Q: What is the target?

A: It is profilin from Sordariales, an order of fungi, though the sequence may cover only one domain.

Q: And the site, given these starting sequences?

Target: MAYAKSFSARYADEKTILDQLNKIFPMSTGVAIIYQRGRFICSTPRELTREESSAIKAAIKANHYDDDGL

Starting nanobody: QVQLVESGGGLVQAGGSLRLSCAASGRTSSIRRMGWFRQAPGKERESVAAISWSDGSTHYADSVKGRFTISRDNSKNTVYLQMNSLKPEDTAVYYCAAWARDPDRGVLIYNYWGQGTQVTVSS

Backbone model:
Amino acid sequence: MAYAKSFSARYADEKTILDQLNKIFPMSTGVAIIYQRGRFICSTPRELTREESSAIKAAIKANHYDDDGL
Amino acid sequence: QVQLVESGGGLVQAGGSLRLSCAASGRTSSIRRMGWFRQAPGKERESVAAISWSDGSTHYADSVKGRFTISRDNSKNTVYLQMNSLKPEDTAVYYCAAWARDPDRGVLIYNYWGQGTQVTVSS
Repeated sequence: MAYAKSFSARYADEKTILDQLNKIFPMSTGVAIIYQRGRFICSTPRELTREESSAIKAAIKANHYDDDGL
Repeated sequence: QVQLVESGGGLVQAGGSLRLSCAASGRTSSIRRMGWFRQAPGKERESVAAISWSDGSTHYADSVKGRFTISRDNSKNTVYLQMNSLKPEDTAVYYCAAWARDPDRGVLIYNYWGQGTQVTVSS
């Protein structure tokens, strides 16, 4: 069974999302990432927790602020 | 468009060691992670170990931690599984797999699998 969660690609690249998913599901065969309509659609073997989704969003935000030179 | 060939399986006594190799060829630049899986008779296939291409981080199933080591040869697109202190419970077909982007689908999953190599541990 697969679960889906999407993230805007405006400020994130695939690598940032992939690195977070690899931390959560390091050996799973049930992880996939598809780019579609300006979003990364992540298929996972179980629903991401609120904490896990927040960590992904935080990693996206941190990468964006580093590019801004803060 | 990635081909994976496992080698190094065989018969070994309990407490012994084996080293499995997995050579990747073809569009190897699409690989993001490689892993080892195993399937014993009458059981579902289970993950054993994985190595990330981006930072070299490694992960192991609890049943093999401290005994198995996954490693990568950067120059040959080859991944190894060093299996020490082998137990009869490690008897299985071992599969190499590559987590790689399929350009025809635009999907990043374990798209490529080897044919497997038999490991048999006798007591």

A: The site spans a helix, a loop and a strand, running from target E14 to I34. Numbering is sequential along each chain, with no antibody scheme. A prediction model generates every structure and binding outcome here, and none is measured. Each mutant is compared with the baseline, the best design so far.

Q: What do L108→M and Y110→W do in the nanobody's CDR3 loop?

A: They are predicted to be harmless but no help. The model cannot confidently place either the start or this mutant on the target, so there are no contacts to compare. The start remains the baseline.

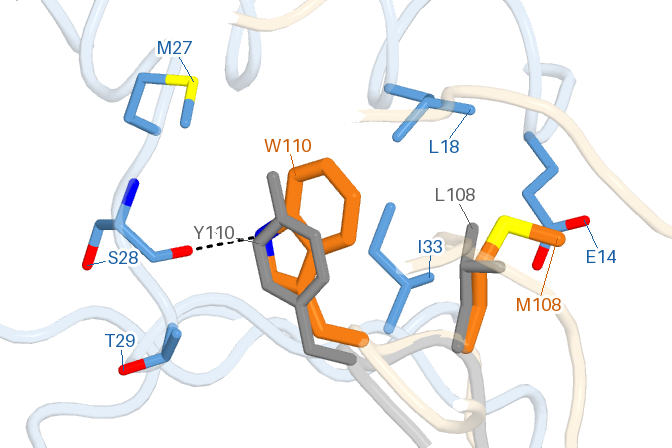
L108→M and Y110→W near target E14, I33 and T29, with old side chains gray, new ones orange and target residues blue. Each close-up shows one of several predicted models, with close polar atoms joined by dashes; only those that persist from model to model count as bonds in the text.

Q: What about W99→L and R105→T, also in CDR3?

A: This mutant is predicted to bind far better and becomes the baseline. A defined pose emerges, with L99 against target L18, while T105 makes no lasting contact. Leucine may fit that hydrophobic helix residue better than bulky tryptophan does, but neither swap is tested alone.

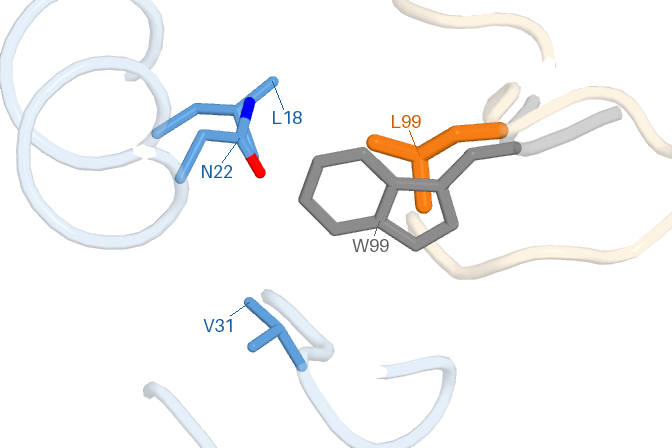
W99→L with target L18, N22 and V31.

Q: How does R33→M in CDR1 fare with Y110→F?

A: The pair is far inferior by the score. Binder R33 lies against target N22 and hydrogen-bonds to the P26 backbone, whereas methionine only grazes N22. The ring at 110 spreads from target T29 to M27 and S28, and binder F37, A50 and H59 reach M27. However, binder R32 leaves target L18, and binder S47 and S54 lose hydrogen bonds to the target's M27 backbone and D19, respectively.

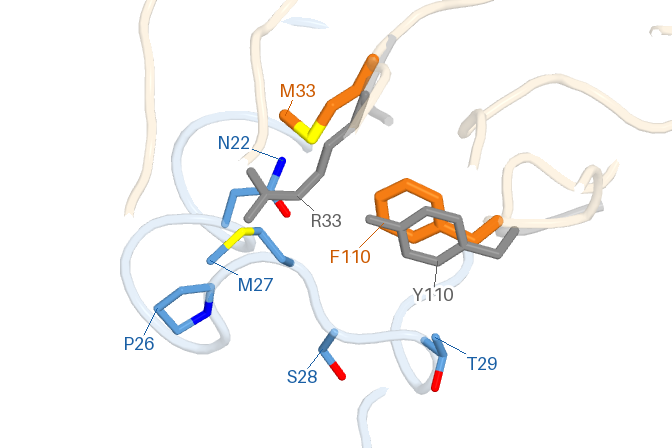
R33→M and Y110→F with target N22, P26, M27, S28 and T29.

Q: And Y110→F alone?

A: It is predicted to diminish binding sharply. The tyrosine rests on target T29, and with phenylalanine no reliable pose remains. Only a hydroxyl is removed, so that group probably matters beside this polar stretch of loop, although the contacts do not show how.

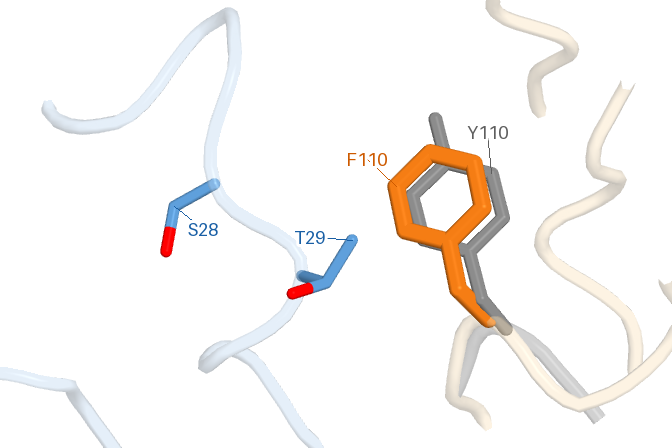
Y110→F with target S28 and T29.

Q: What does L108→M do by itself?

A: It is predicted to bind worse. Leucine touches target E14 and I33, and its backbone hydrogen-bonds to that of I33. Methionine keeps that bond and the E14 contact but loses the packing on I33, perhaps because a longer, unbranched chain fits less well here.

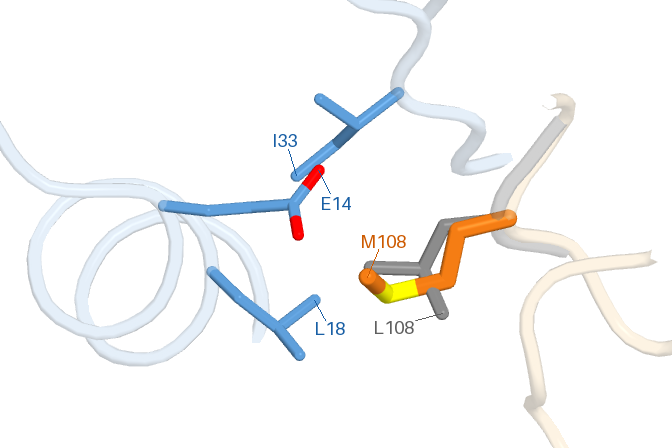
L108→M with target E14, L18 and I33.

Q: What if R33→M comes with I109→M in CDR3?

A: Together they are predicted to boost binding, and both enter the baseline. Binder M33 sits against target N22 without arginine's bond to P26, and M109 covers target A32 as isoleucine does. Binder A50 and H59 gain contact with target M27, and Y110 with target S28, while binder S47 loses its backbone partner. Better packing around the target loop may outweigh the lost hydrogen bonds, though neither swap can take sole credit.

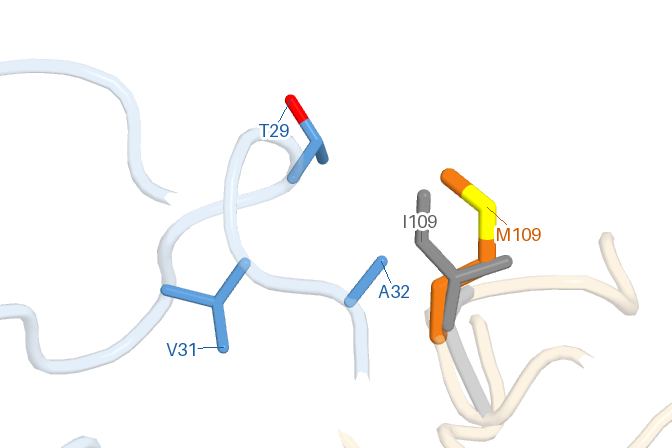
I109→M with target T29, V31 and A32.

Q: How about W53→T in CDR2 with M109→L?

A: That mutant is inferior by the score. Neither residue at 53 touches the target consistently, and leucine at 109 still meets target A32. The contacts leave the decline unexplained.

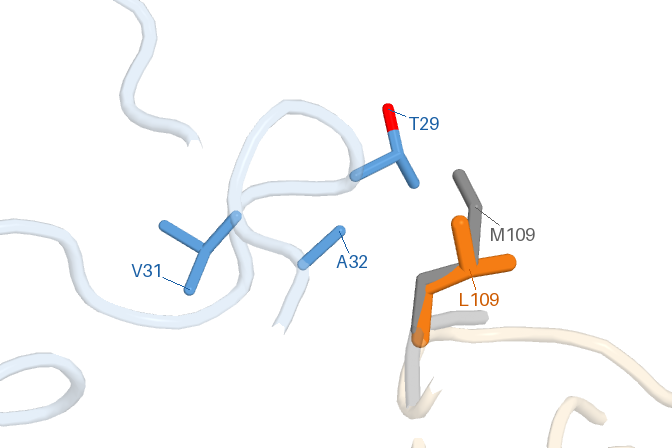
M109→L with target T29, V31 and A32.

Q: What comes of G106→S and Y110→Q in CDR3?

A: They are predicted to be very harmful. Baseline G106 brushes target I33 and I34, and Y110 lies on target S28 and T29, but the mutant has no dependable pose. Glutamine offers polarity without a ring, and serine may restrict a turn that glycine allows. Either could be responsible.

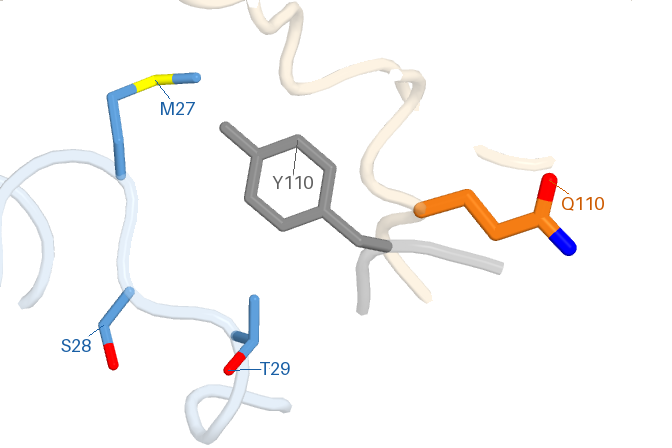
Y110→Q with target M27, S28 and T29.

Q: And S54→R in CDR2 with R101→G in CDR3?

A: Predicted binding is much worse. In the baseline, S54 touches target K15 and R101 forms a salt bridge with target E14. The mutant cannot be placed with confidence. Putting a positive charge near a lysine while removing a glutamate's partner could hurt on both counts.

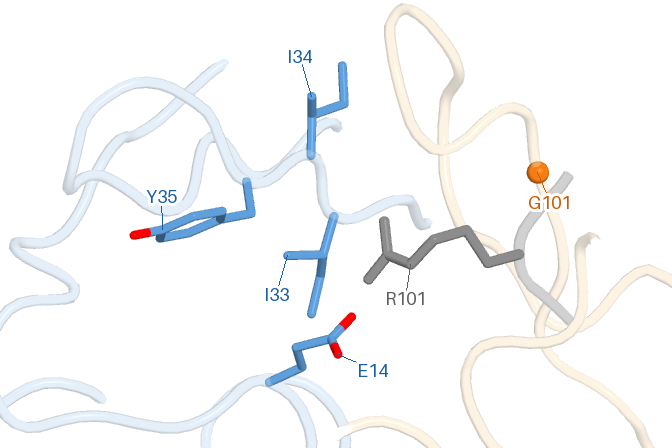
R101→G with target E14, I33, I34 and Y35.

Q: What happens with S54→P and L108→Y?

A: By the score, this mutant is far inferior. Proline keeps the contact with target K15. Tyrosine hydrogen-bonds to target E14 and retains the backbone bond to I33, but no longer packs on I33. Binder V107 gains target I34, while R101 loses its salt bridge and Y110 leaves target S28. The large ring may displace CDR3, or proline may distort CDR2.

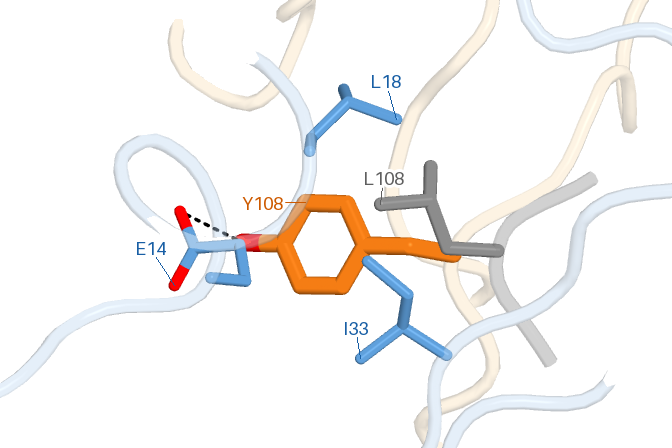
L108→Y with target E14, L18 and I33.

Q: What about H59→M in CDR2 with L108→R?

A: These swaps are predicted to diminish binding greatly. Baseline H59 leans on target M27 and L108 on target E14 and I33, whereas the mutant's pose is uncertain. Arginine could in principle pair with E14, but it may be too long for this spot, and the histidine may also be missed.

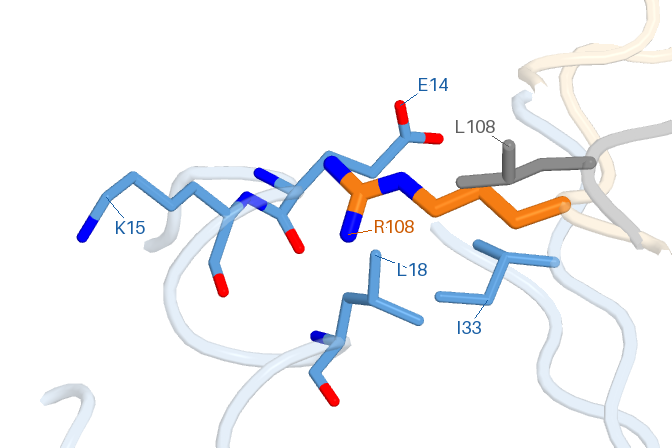
L108→R, laid onto the earlier design's pose, with target E14, K15, L18 and I33.

Q: How do R32→T in CDR1 and L108→F fare?

A: The mutant is predicted to bind far worse. Threonine touches target L18 as arginine does. Phenylalanine keeps leucine's contacts and adds L18, and binder V107 reaches target I34. The extra contacts do not explain the result, though crowding at 108 or the missing charge at 32 might.

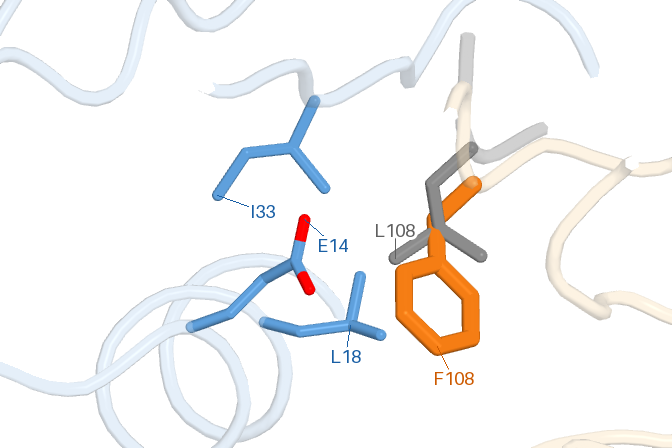
L108→F with target E14, L18 and I33.

Q: And L108→S on its own?

A: It is predicted to be helpful, and it joins the baseline. Serine gives up leucine's packing but hydrogen-bonds to target E14 and keeps the backbone bond to I33. Binder R32 gains a salt bridge with target D19, at the price of lying near the positive K15, and binder M33 reaches target P26. The binder's R101–E14 bridge, A50–M27 contact and Y110–S28 contact disappear. A small hydroxyl side chain seems to satisfy the glutamate while letting the nanobody settle differently against the helix.

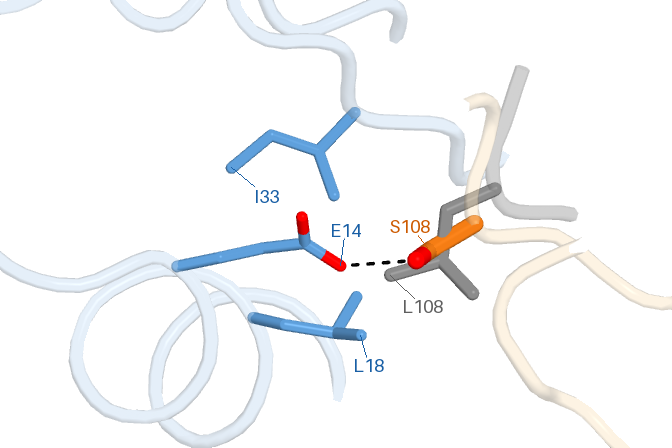
L108→S with target E14, L18 and I33.

Q: What do R32→Q and M109→L do?

A: They are predicted to be strongly harmful. Binder R32 lies along target K15 and L18 and pairs with D19, while neutral glutamine only skims E14, K15 and L18. Leucine at 109 still covers target A32. Binder S54 gains a hydrogen bond to D19, but binder M33 leaves target P26 and binder S47 loses the bond to the M27 backbone that the baseline has regained. The missing salt bridge is a plausible cause, though M109→L also appears in an earlier unfavorable pair.

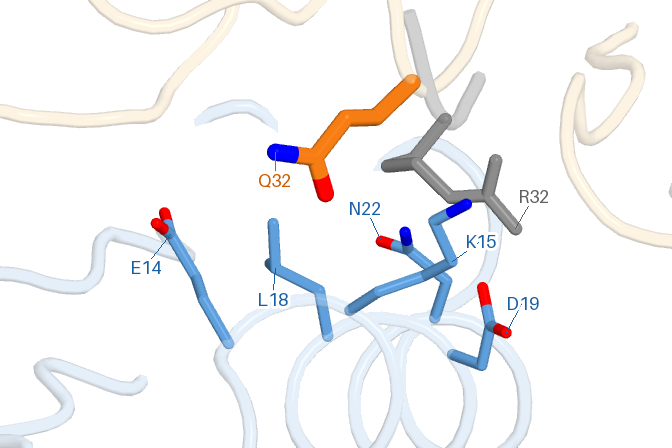
R32→Q with target E14, K15, L18, D19 and N22.

Q: How about R32→A with V107→D in CDR3?

A: Binding is predicted to be much worse, and no trustworthy pose survives. Alanine cannot reproduce arginine's bridge to target D19. Aspartate puts a charge where valine meets the hydrophobic target I34, which is probably costly too.

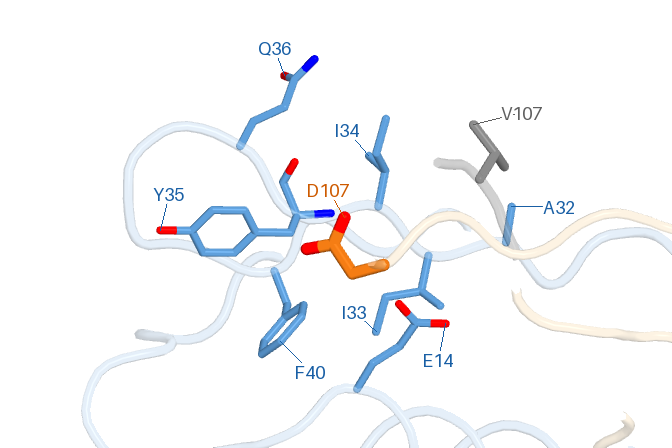
V107→D, laid onto the earlier design's pose, with target E14, A32, I33 and I34.

Q: What is the effect of G106→R with S108→T?

A: The pair is predicted to diminish binding. Arginine at 106, like glycine, only brushes target I33 and I34. Threonine keeps both of serine's hydrogen bonds and adds packing on target E14. Binder R32, however, moves off target K15 and trades D19 for E14 as its salt-bridge partner. The extra methyl may shift the fit, but the swap at 106 could as well.

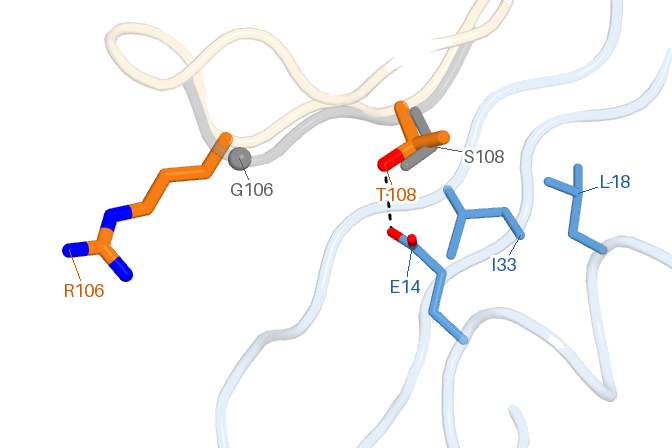
S108→T and G106→R with target E14, L18 and I33.

Q: And R32→Y with G106→M?

A: This mutant is far inferior by the score. Tyrosine lies against target E14, K15 and L18 and hydrogen-bonds to E14, but forms no bridge to D19. Methionine at 106 makes only glancing contact, as glycine does. Binder R101 regains its bridge to E14 and S54 bonds to D19, yet binder M33 and S47 lose their holds on target P26 and the M27 backbone. This suggests that a ring cannot stand in for arginine, although losing glycine may contribute.

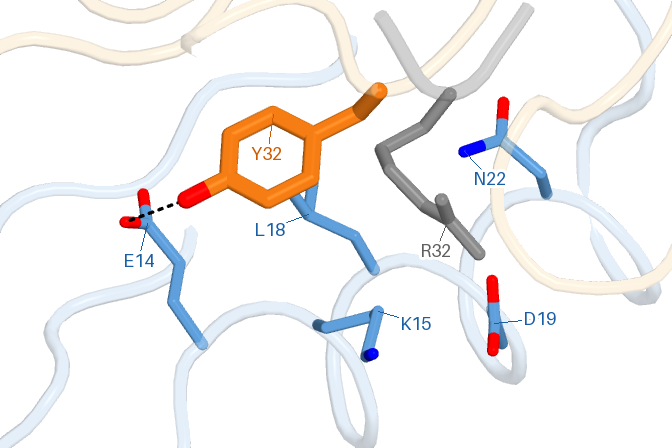
R32→Y with target E14, K15, L18, D19 and N22.

Q: Which design comes out best overall?

A: It is the one carrying R33→M, W99→L, R105→T, L108→S and I109→M. It is predicted to bind far better than the start, with a confidently modelled interface.

Final nanobody: QVQLVESGGGLVQAGGSLRLSCAASGRTSSIRMMGWFRQAPGKERESVAAISWSDGSTHYADSVKGRFTISRDNSKNTVYLQMNSLKPEDTAVYYCAALARDPDTGVSMYNYWGQGTQVTVSS

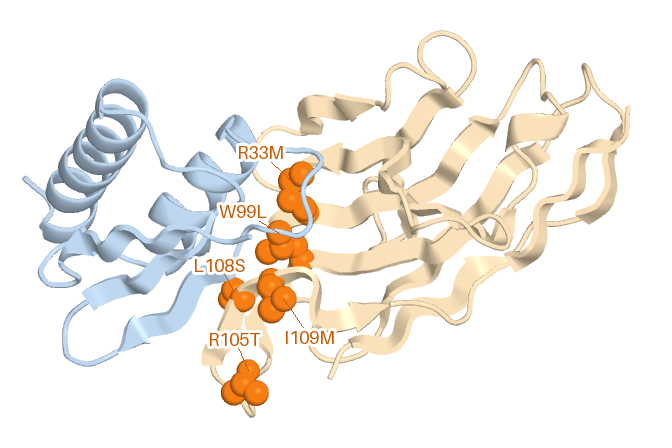
The final complex, with the target pale blue, the binder pale orange and side chains that differ from the start as orange spheres.

Q: What does this target want from a binder?

A: Along the target helix, the predictions favor arginine at binder 32 to pair with D19, leucine at 99 against L18, and serine at 108 to hydrogen-bond with E14. Binder S54 also touches D19.

Along the target strand, they favor a backbone bond from binder 108 to I33, flanked by hydrophobic side chains: valine at 107 on I34 and methionine at 109 on A32.

Around the target loop, they favor methionine at binder 33 against N22 and P26, histidine at 59 on P26 and M27, and tyrosine at 110 on T29. The framework contributes too, with binder F37 and W113 on T29 and S47 bonded to the M27 backbone.

The clearest things to avoid are phenylalanine at 110 and methionine at 108, each unfavorable as a lone swap. The predictions also disfavor aromatic residues or arginine at 108, a negative charge at 107, leucine at 109, and replacing R32 or G106, although that evidence comes from paired swaps. Extra contacts alone do not ensure better predicted binding.